The binder covers a patch of β-strands and neighbouring loops on a predicted cupin-superfamily enzyme from Serpentinimonas maccroryi. Acidic and basic side chains share this surface with stretches of exposed backbone.

The target sequence is: MSEHDLFRFGPLPSGEPELSRPRRDRRIAGLPLRQTWDLLDAPLQGARTFSTGLWRCEVGEWAIAFGPTEREVFTVLEGRCRIRRDDGSHVEAGPGQTIHIPPGFTGSFQVLEAVLKVYVIVE

The starting design is a 113-residue nanobody: DVQLQASGGGSVQAGGSLRLSCVASQNTFRFYKMGWYRQVPGSQRERVALITHTGVSYAGSVEGRFTISRDNAKNSIYLQMNNLKPEDSAVYYCRAKDGDSYWGQGTQVTVSS

The predicted pose of the binder on its target:
């Protein structure tokens, strides 16, 4: 996919995803398989990037730490998740709902029901 | 899990060159982006250079002087640093990303005037 193309994707992913699991030192619960269809990962001026795609994840939880200029917006298409803060509070999202994760955020990503999301990440 | 090993730092006079290397413990084409960052004591790490599957990008302060490259056969990325300036002195770190970020140990670059 060229960064200069106009294209549409979703709601269902197609093609082979990249597979991963949370780093061992960040796992809180489960051993969830993550599937990423990284449809665009474009370099931006100043050694920054713009990324968008689709993502599936099994039930589980792992710690996250966003970089000082890293920002994510994602919309849940299927399933349910929580973004938990270090103080124990959280924001929850199900289908049709959108979460913004700000730069410098620390906490956890918790999947309550297997998730399909569309994401945009700038950093 | 992924291990990154950065090397190639050292001391050099202004105007000199150095080449940094970063070796990953896994095949580097799995990472959709990799890059180099640098940090001076008391400051946050700053982006230096980035490589994706589609291209490269540089911080403005190093553009035209630094070149990032990737050799997937050696599971490595490199940073060729030419025309070095004292303000390039820092600890340099490599990073790989596949949904998580992985950071290498730093390698010190010192440029004297």
């Amino acid at each position: 996919m060229s960064e200069h193309d106009l294209f549409r994707f979703g709601p269902l992913p197609s093609g082979e995803p990249e597979l991963s699991r949370p780093r061992r030192d960040r796992r809180i619960a489960g051993l969830p398989l993550r599937q990423t269809w990284d449809l665009l990962d474009a370099p931006l001026q100043g050694a920054r990037t713009f990324s968008t795609g689709l993502w599936r994840c099994e039930v589980g939880e792992w710690a996250i730490a966003f970089g000082p200029t890293e920002r994510e917006v994602f919309t849940v298409l299927e399933g349910r998740c929580r973004i938990r803060r270090d103080d124990g509070s959280h924001v929850e999202a199900g289908p049709g709902q959108t979460i913004h994760i700000p730069p410098g955020f620390t906490g956890s990503f918790q999947v309550l029901e297997a998730v399909l999301k569309v994401y945009v990440i700038v950093e | 899990d992924v291990q990154l090993q950065a090397s190639g730092g050292g001391s050099v006079q202004a105007g000199g060159s150095l080449r940094l290397s970063c070796v990953a413990s896994q095949n580097t084409f799995r990472f959709y982006k990799m890059g180099w960052y640098r940090q001076v004591p008391g400051s946050q790490r700053e982006r230096v250079a980035l490589i994706t599957h589609t291209g490269v990008s540089y911080a403005g302060s190093v553009e035209g002087r630094f070149t990032i490259s990737r050799d997937n056969a050696k599971n490595s990325i490199y940073l060729q640093m030419n025309n070095l300036k004292p303000e390039d002195s820092a600890v340099y770190y490599c990073r790989a990303k596949d949904g998580d970020s992985y950071w290498g140990q730093g390698t010190q670059v010192t440029v004297s005037s």

Residues are numbered sequentially along each chain, without an antibody numbering scheme. Every structure and binding effect here is a model's informed guess, and none has been measured. Each round is compared with the baseline, the best design so far.

Round 1 makes the substitution p.Asp100Lys in CDR3. The aspartate packs against target Arg23, hydrogen-bonds to its backbone and forms a salt bridge with target Arg34. Introduce lysine and what you get is a steep decline in predicted binding. The variant has no reliable pose, plausibly because it brings a positive charge up to two arginines.

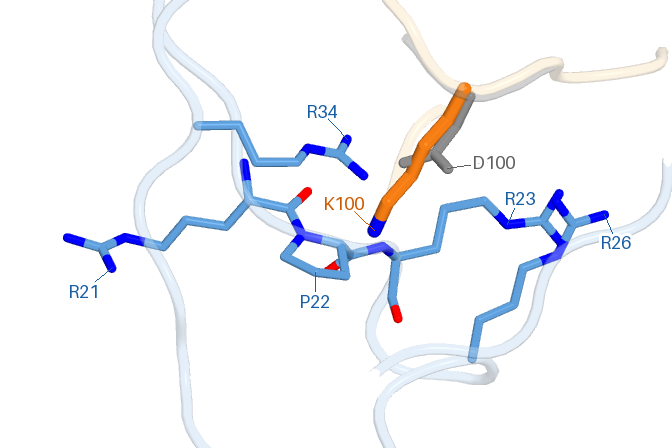
p.Asp100Lys overlaid on the baseline pose near target Arg23 and Arg34, with the old side chain gray, the new one orange and target residues blue. Only one of the repeated predictions is pictured each time, with dashes for its possible hydrogen bonds; only those that persist from model to model count as bonds in the text.

Round 2 tries p.Ser57Ala in CDR2, where serine hydrogen-bonds to the backbone of target Leu44 and Ala47. The substitution is predicted to disfavor complex formation. Alanine rests against target Pro43, and binder Lys33 gains bonds to target Asp41 and Ser51, but these apparently cannot make up for the missing hydroxyl.

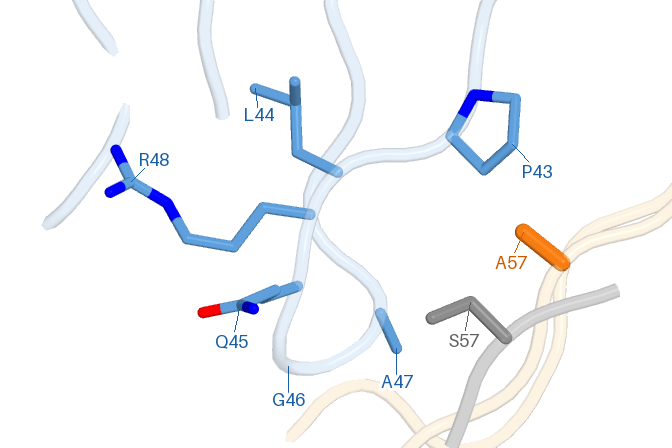
p.Ser57Ala beside target Pro43, Leu44 and Ala47.

Round 3 brings p.Tyr32Arg to CDR1, replacing a ring that lies against target Asp38 and Asp41. The predicted affinity exceeds that of the baseline, so Arg32 is carried forward. It forms salt bridges with target Glu18 and Asp38, while binder Lys33 adds contacts with target Asp41 and Ser51. This acidic patch probably prefers a side chain that bonds with its carboxylates to one that merely leans on them.

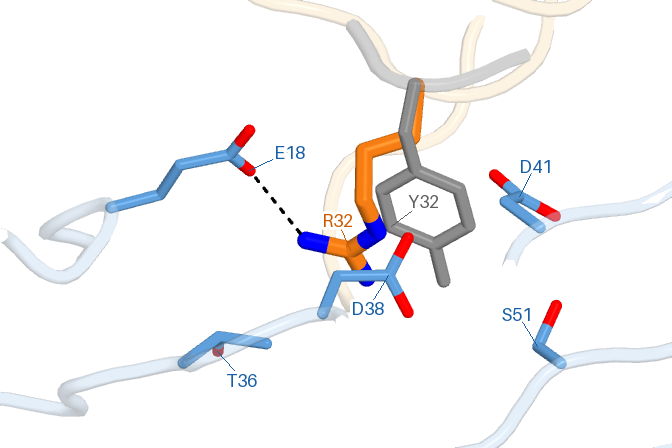
p.Tyr32Arg with target Glu18, Asp38 and Asp41.

Round 4 pairs p.Arg95Ser with p.Asp100Glu. Binder Arg95 forms a salt bridge with target Glu123, and Asp100 holds target Arg23 and Arg34. Introduce both and computed binding falls sharply. Glu100 keeps the aspartate's contacts, whereas Ser95 has no lasting partner. The lost salt bridge is the natural suspect, although the longer acid could also contribute.

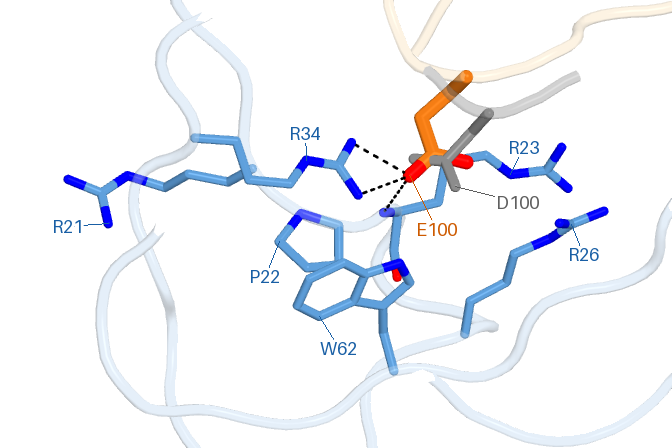
p.Asp100Glu near target Arg23 and Arg34.

Round 5 tests p.Thr54Leu in CDR2, where threonine hydrogen-bonds to the backbone of target Asp41. The model suggests that this disfavors complex formation. Leucine packs against target Leu40 and the pose shifts, rearranging the CDR1 contacts and parting binder Arg32 from target Asp38. A bulkier side chain with no hydroxyl seems a poor match for this backbone site.

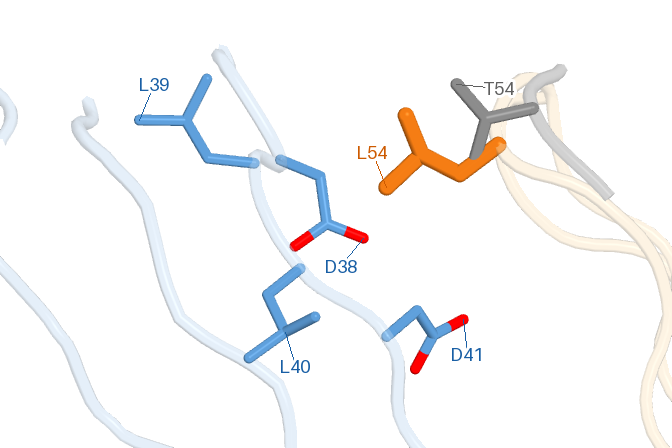
p.Thr54Leu near target Leu40 and Asp41, with the old binder overlaid on the new pose.

Round 6 returns to p.Ser57Ala, now with Arg32 present, again removing the serine that bonds to the backbone of target Leu44 and Ala47. The predicted affinity trails the baseline's by a wide margin. Alanine again touches target Pro43, and binder Arg47 loses its own hydrogen bond to the backbone of target Ala47. The serine appears to anchor this edge of the interface.

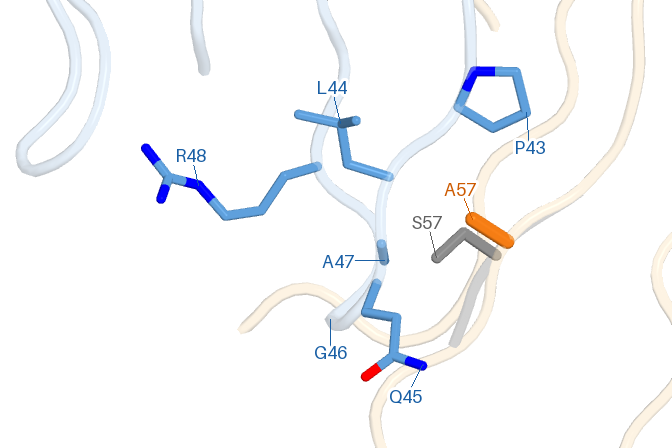
p.Ser57Ala alongside the target segment from Pro43 to Arg48.

Round 7 combines p.Arg30Ile and p.Gly99Asp. Binder Arg30 only grazes target Glu18, as Gly99 does target Arg34. Introduce the pair and you get essentially no shift in predicted binding, so neither is kept. In an altered pose, Asp99 forms a salt bridge with target Arg34, while Ile30 makes no persistent contact. A gain and a loss may be cancelling, but this round cannot separate them.

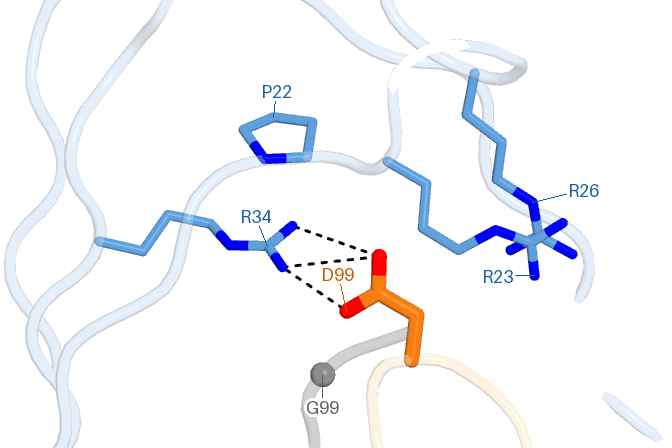
p.Gly99Asp near target Arg23 and Arg34.

Round 8 makes p.Tyr102Leu in CDR3, where tyrosine packs against target Arg23. The substitution likely disfavors complex formation in the model. Leucine still touches that arginine, so the contacts alone do not explain the drop. An aromatic face may suit the flat, charged guanidinium group better than a branched aliphatic chain does.

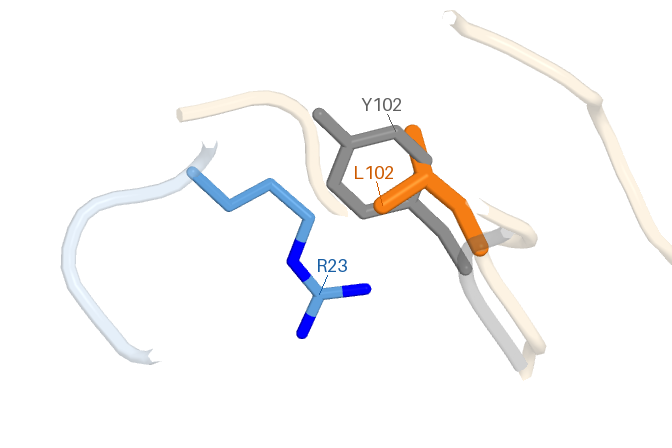
p.Tyr102Leu next to target Arg23.

Round 9 replaces the same tyrosine, still resting on target Arg23, through p.Tyr102Pro. The computed affinity falls short of the baseline's. Proline scarcely reaches the arginine, and other contacts reshuffle, with binder Lys33 and Arg47 losing hydrogen bonds to target Thr49 and Thr69, respectively, and finding new partners. Losing the aromatic ring is again a plausible cause, and proline also constrains the backbone.

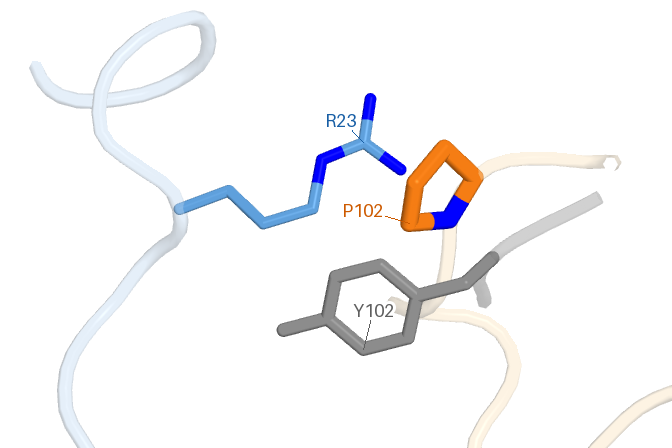
p.Tyr102Pro next to target Arg23.

Round 10 joins p.Ser57Thr to p.Asp100Trp, altering the serine that bonds to the backbone of target Leu44 and Ala47 and the aspartate that engages target Arg23 and Arg34. Introduce these and the result is a large decline in predicted binding. No trustworthy pose emerges. Tryptophan removes a complementary charge and adds bulk, while threonine's methyl group might crowd the backbone, so either could be responsible.

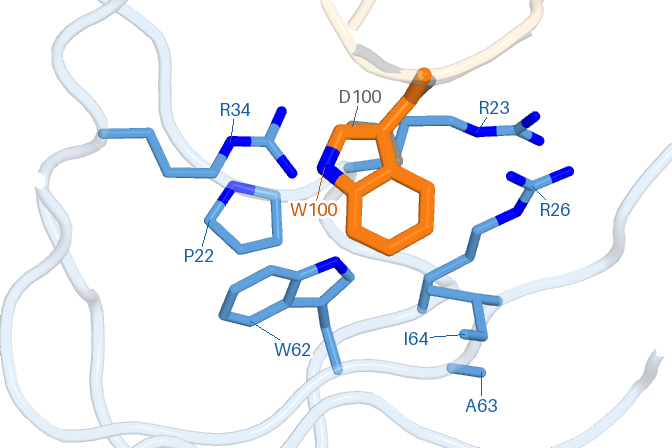
p.Asp100Trp overlaid on the baseline pose near target Arg23 and Arg34.

Round 11 tries p.Arg32Ser, replacing the arginine that forms salt bridges with target Glu18 and Asp38. This is expected to leave complex formation about unaffected, and Arg32 stays. Serine hydrogen-bonds to target Asp38 and Asp41, which suggests that a neutral donor can serve this patch about as well as a positive charge.

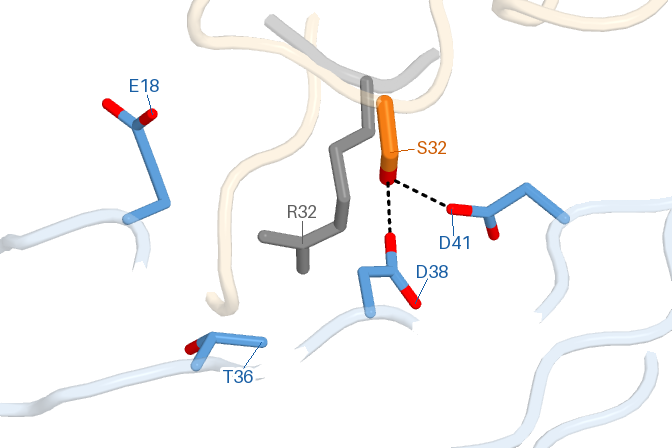
p.Arg32Ser with target Glu18, Asp38 and Asp41.

Round 12 couples p.Lys33Ile with p.Ser101Ala. The lysine packs against target Asp41 and Thr49, hydrogen-bonds to Thr49 and Ser51, and pairs with Glu123. The serine bonds to target Arg23 through its own backbone. The pair's predicted affinity surpasses the baseline's, and both are carried forward. Ile33 keeps the packing without the polar bonds, Ala101 keeps the backbone bond, and binder Leu50 gains contact with target Arg48. Burying isoleucine may cost less than burying a charged lysine, though neither substitution is tested alone.

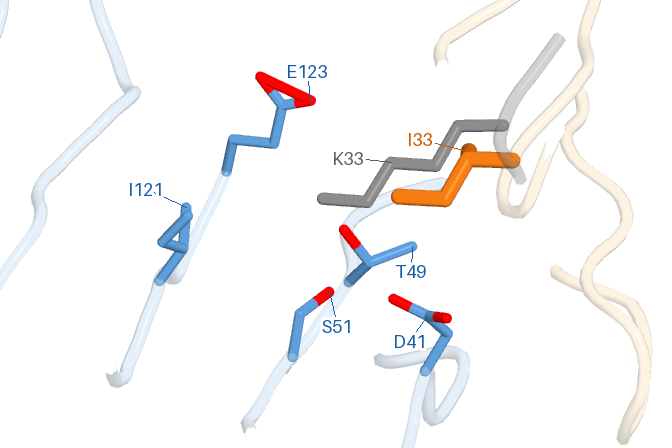
p.Lys33Ile among target Asp41, Thr49, Ser51 and Glu123.

Round 13 applies p.Ala59Leu and p.Lys97Glu. The alanine brushes target Gly46 and Ala47, and the lysine forms salt bridges with target Glu70 and Glu123. Introduce the two and modelled binding drops steeply. Leu59 remains marginal, while Glu97 loses both bridges and puts a negative charge near target Glu123. The charge reversal is the likelier cause, though it is not isolated.

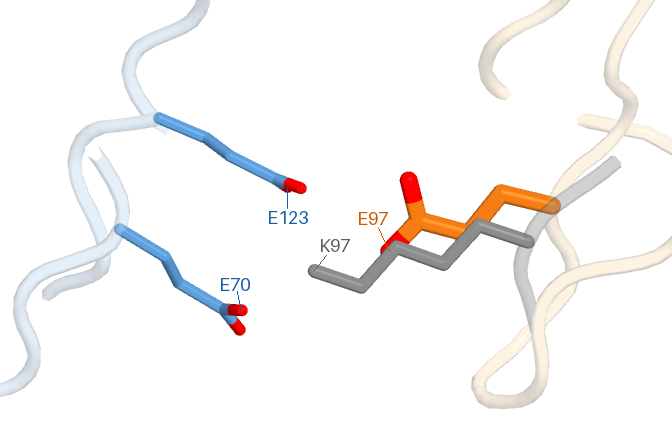
p.Lys97Glu near target Glu70 and Glu123.

Round 14 takes p.Gly99Asp on its own, at a glycine with no stable target contact in the current baseline. The substitution is predicted to favor complex formation and is kept. Aspartate packs against target Arg34, forms a salt bridge with it and hydrogen-bonds to target Trp55. A second acid seems to suit this basic patch. In round 7, p.Arg30Ile or the different baseline may have masked the benefit.

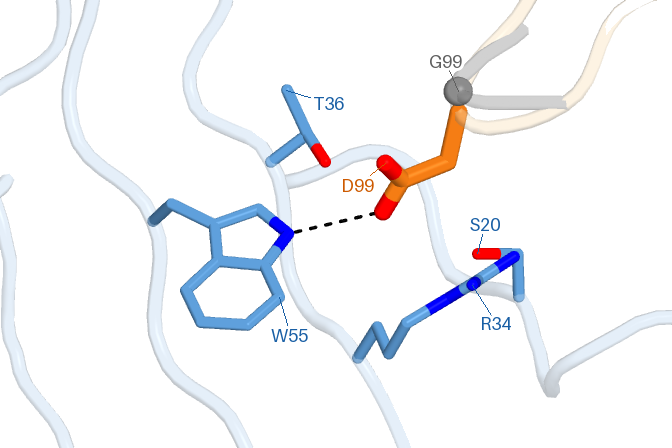
p.Gly99Asp with target Arg34, Thr36 and Trp55.

Round 15 revisits p.Thr54Leu, with the threonine still bonded to the backbone of target Asp41. The predicted affinity lags far behind the baseline's. Leucine now lies against target Asp38 and Leu39, and several other contacts disappear, including the bond from binder Ser57 to the backbone of target Ala47. As before, the new packing appears not to repay the lost hydrogen bond.

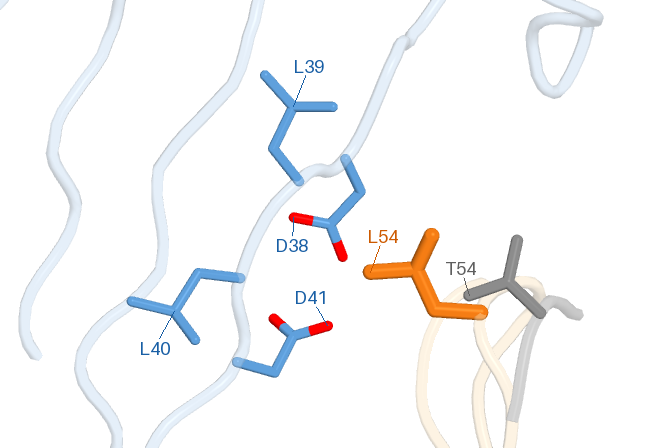
p.Thr54Leu near target Asp38, Leu39 and Asp41, with the old binder overlaid on the new pose.

Round 16 combines p.Leu50Ile and p.Asp98Asn. The leucine sits against target Pro43, Ala47, Arg48 and Thr49, while the aspartate has no consistent partner. Introduce both and what you get is an improvement in predicted binding, making this the new baseline. Ile50 keeps that packing except with target Arg48, and Asn98 stays unpaired. Elsewhere, binder Arg30 gains a salt bridge with target Glu18, and binder Asp99 a hydrogen bond to target Thr36. The effect may be indirect, and neither substitution can claim it alone.

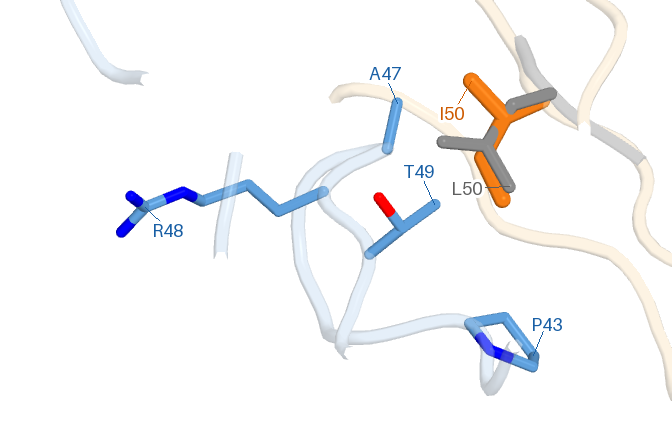
p.Leu50Ile against target Pro43, Ala47, Arg48 and Thr49.

Round 17 tests p.Arg32Asn, where the arginine now forms salt bridges with target Asp38 and Asp41. In the model, this leaves complex formation roughly unchanged, so Arg32 remains. Asparagine touches both acids and hydrogen-bonds to Asp38, while binder Asp99 loses its bond to target Thr36. Once again, a neutral donor seems sufficient.

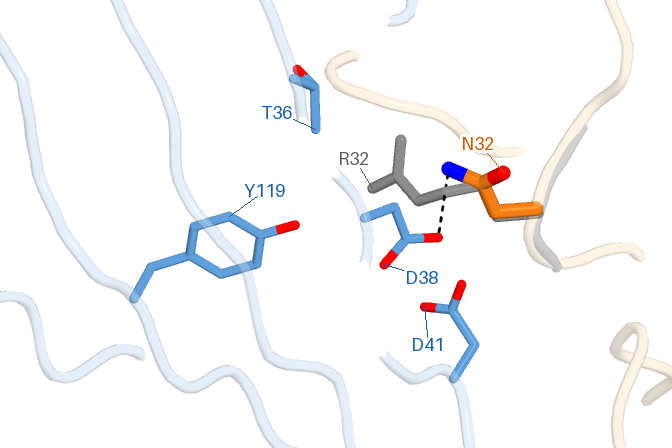
p.Arg32Asn with target Thr36, Asp38 and Asp41.

The best design overall comes from round 16 and carries p.Tyr32Arg, p.Lys33Ile, p.Leu50Ile, p.Asp98Asn, p.Gly99Asp and p.Ser101Ala. Its interface is modelled with confidence, and it is predicted to bind far better than the starting design.

Its sequence is: DVQLQASGGGSVQAGGSLRLSCVASQNTFRFRIMGWYRQVPGSQRERVAIITHTGVSYAGSVEGRFTISRDNAKNSIYLQMNNLKPEDSAVYYCRAKNDDAYWGQGTQVTVSS

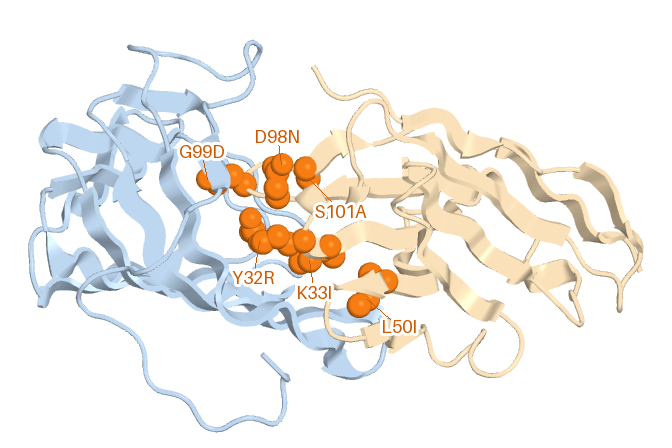
The final complex, with the target pale blue, the binder pale orange and side chains that differ from the start shown as orange spheres.

The predictions favor a CDR3 that matches the target's charges locally. That means acids at binder positions 99 and 100 facing target Arg34 and Arg23, with aromatic Tyr102 resting on the latter. Basic residues at binder positions 95 and 97 face target Glu123 and Glu70, although the evidence for these two comes from paired substitutions.

In CDR2, the model prefers the small hydroxyl side chains of Thr54 and Ser57, which bond to target backbone at Asp41, Leu44 and Ala47. Binder position 32 wants a hydrogen-bond donor toward target Asp38 and Asp41, with arginine, serine and asparagine faring similarly. Isoleucines at binder positions 33 and 50 fit around target Thr49, though each arrives alongside another substitution.

The predictions argue against placing like charges opposite either charged patch, giving up the ring at binder position 102, or trading the CDR2 hydrogen bonds for nonpolar packing.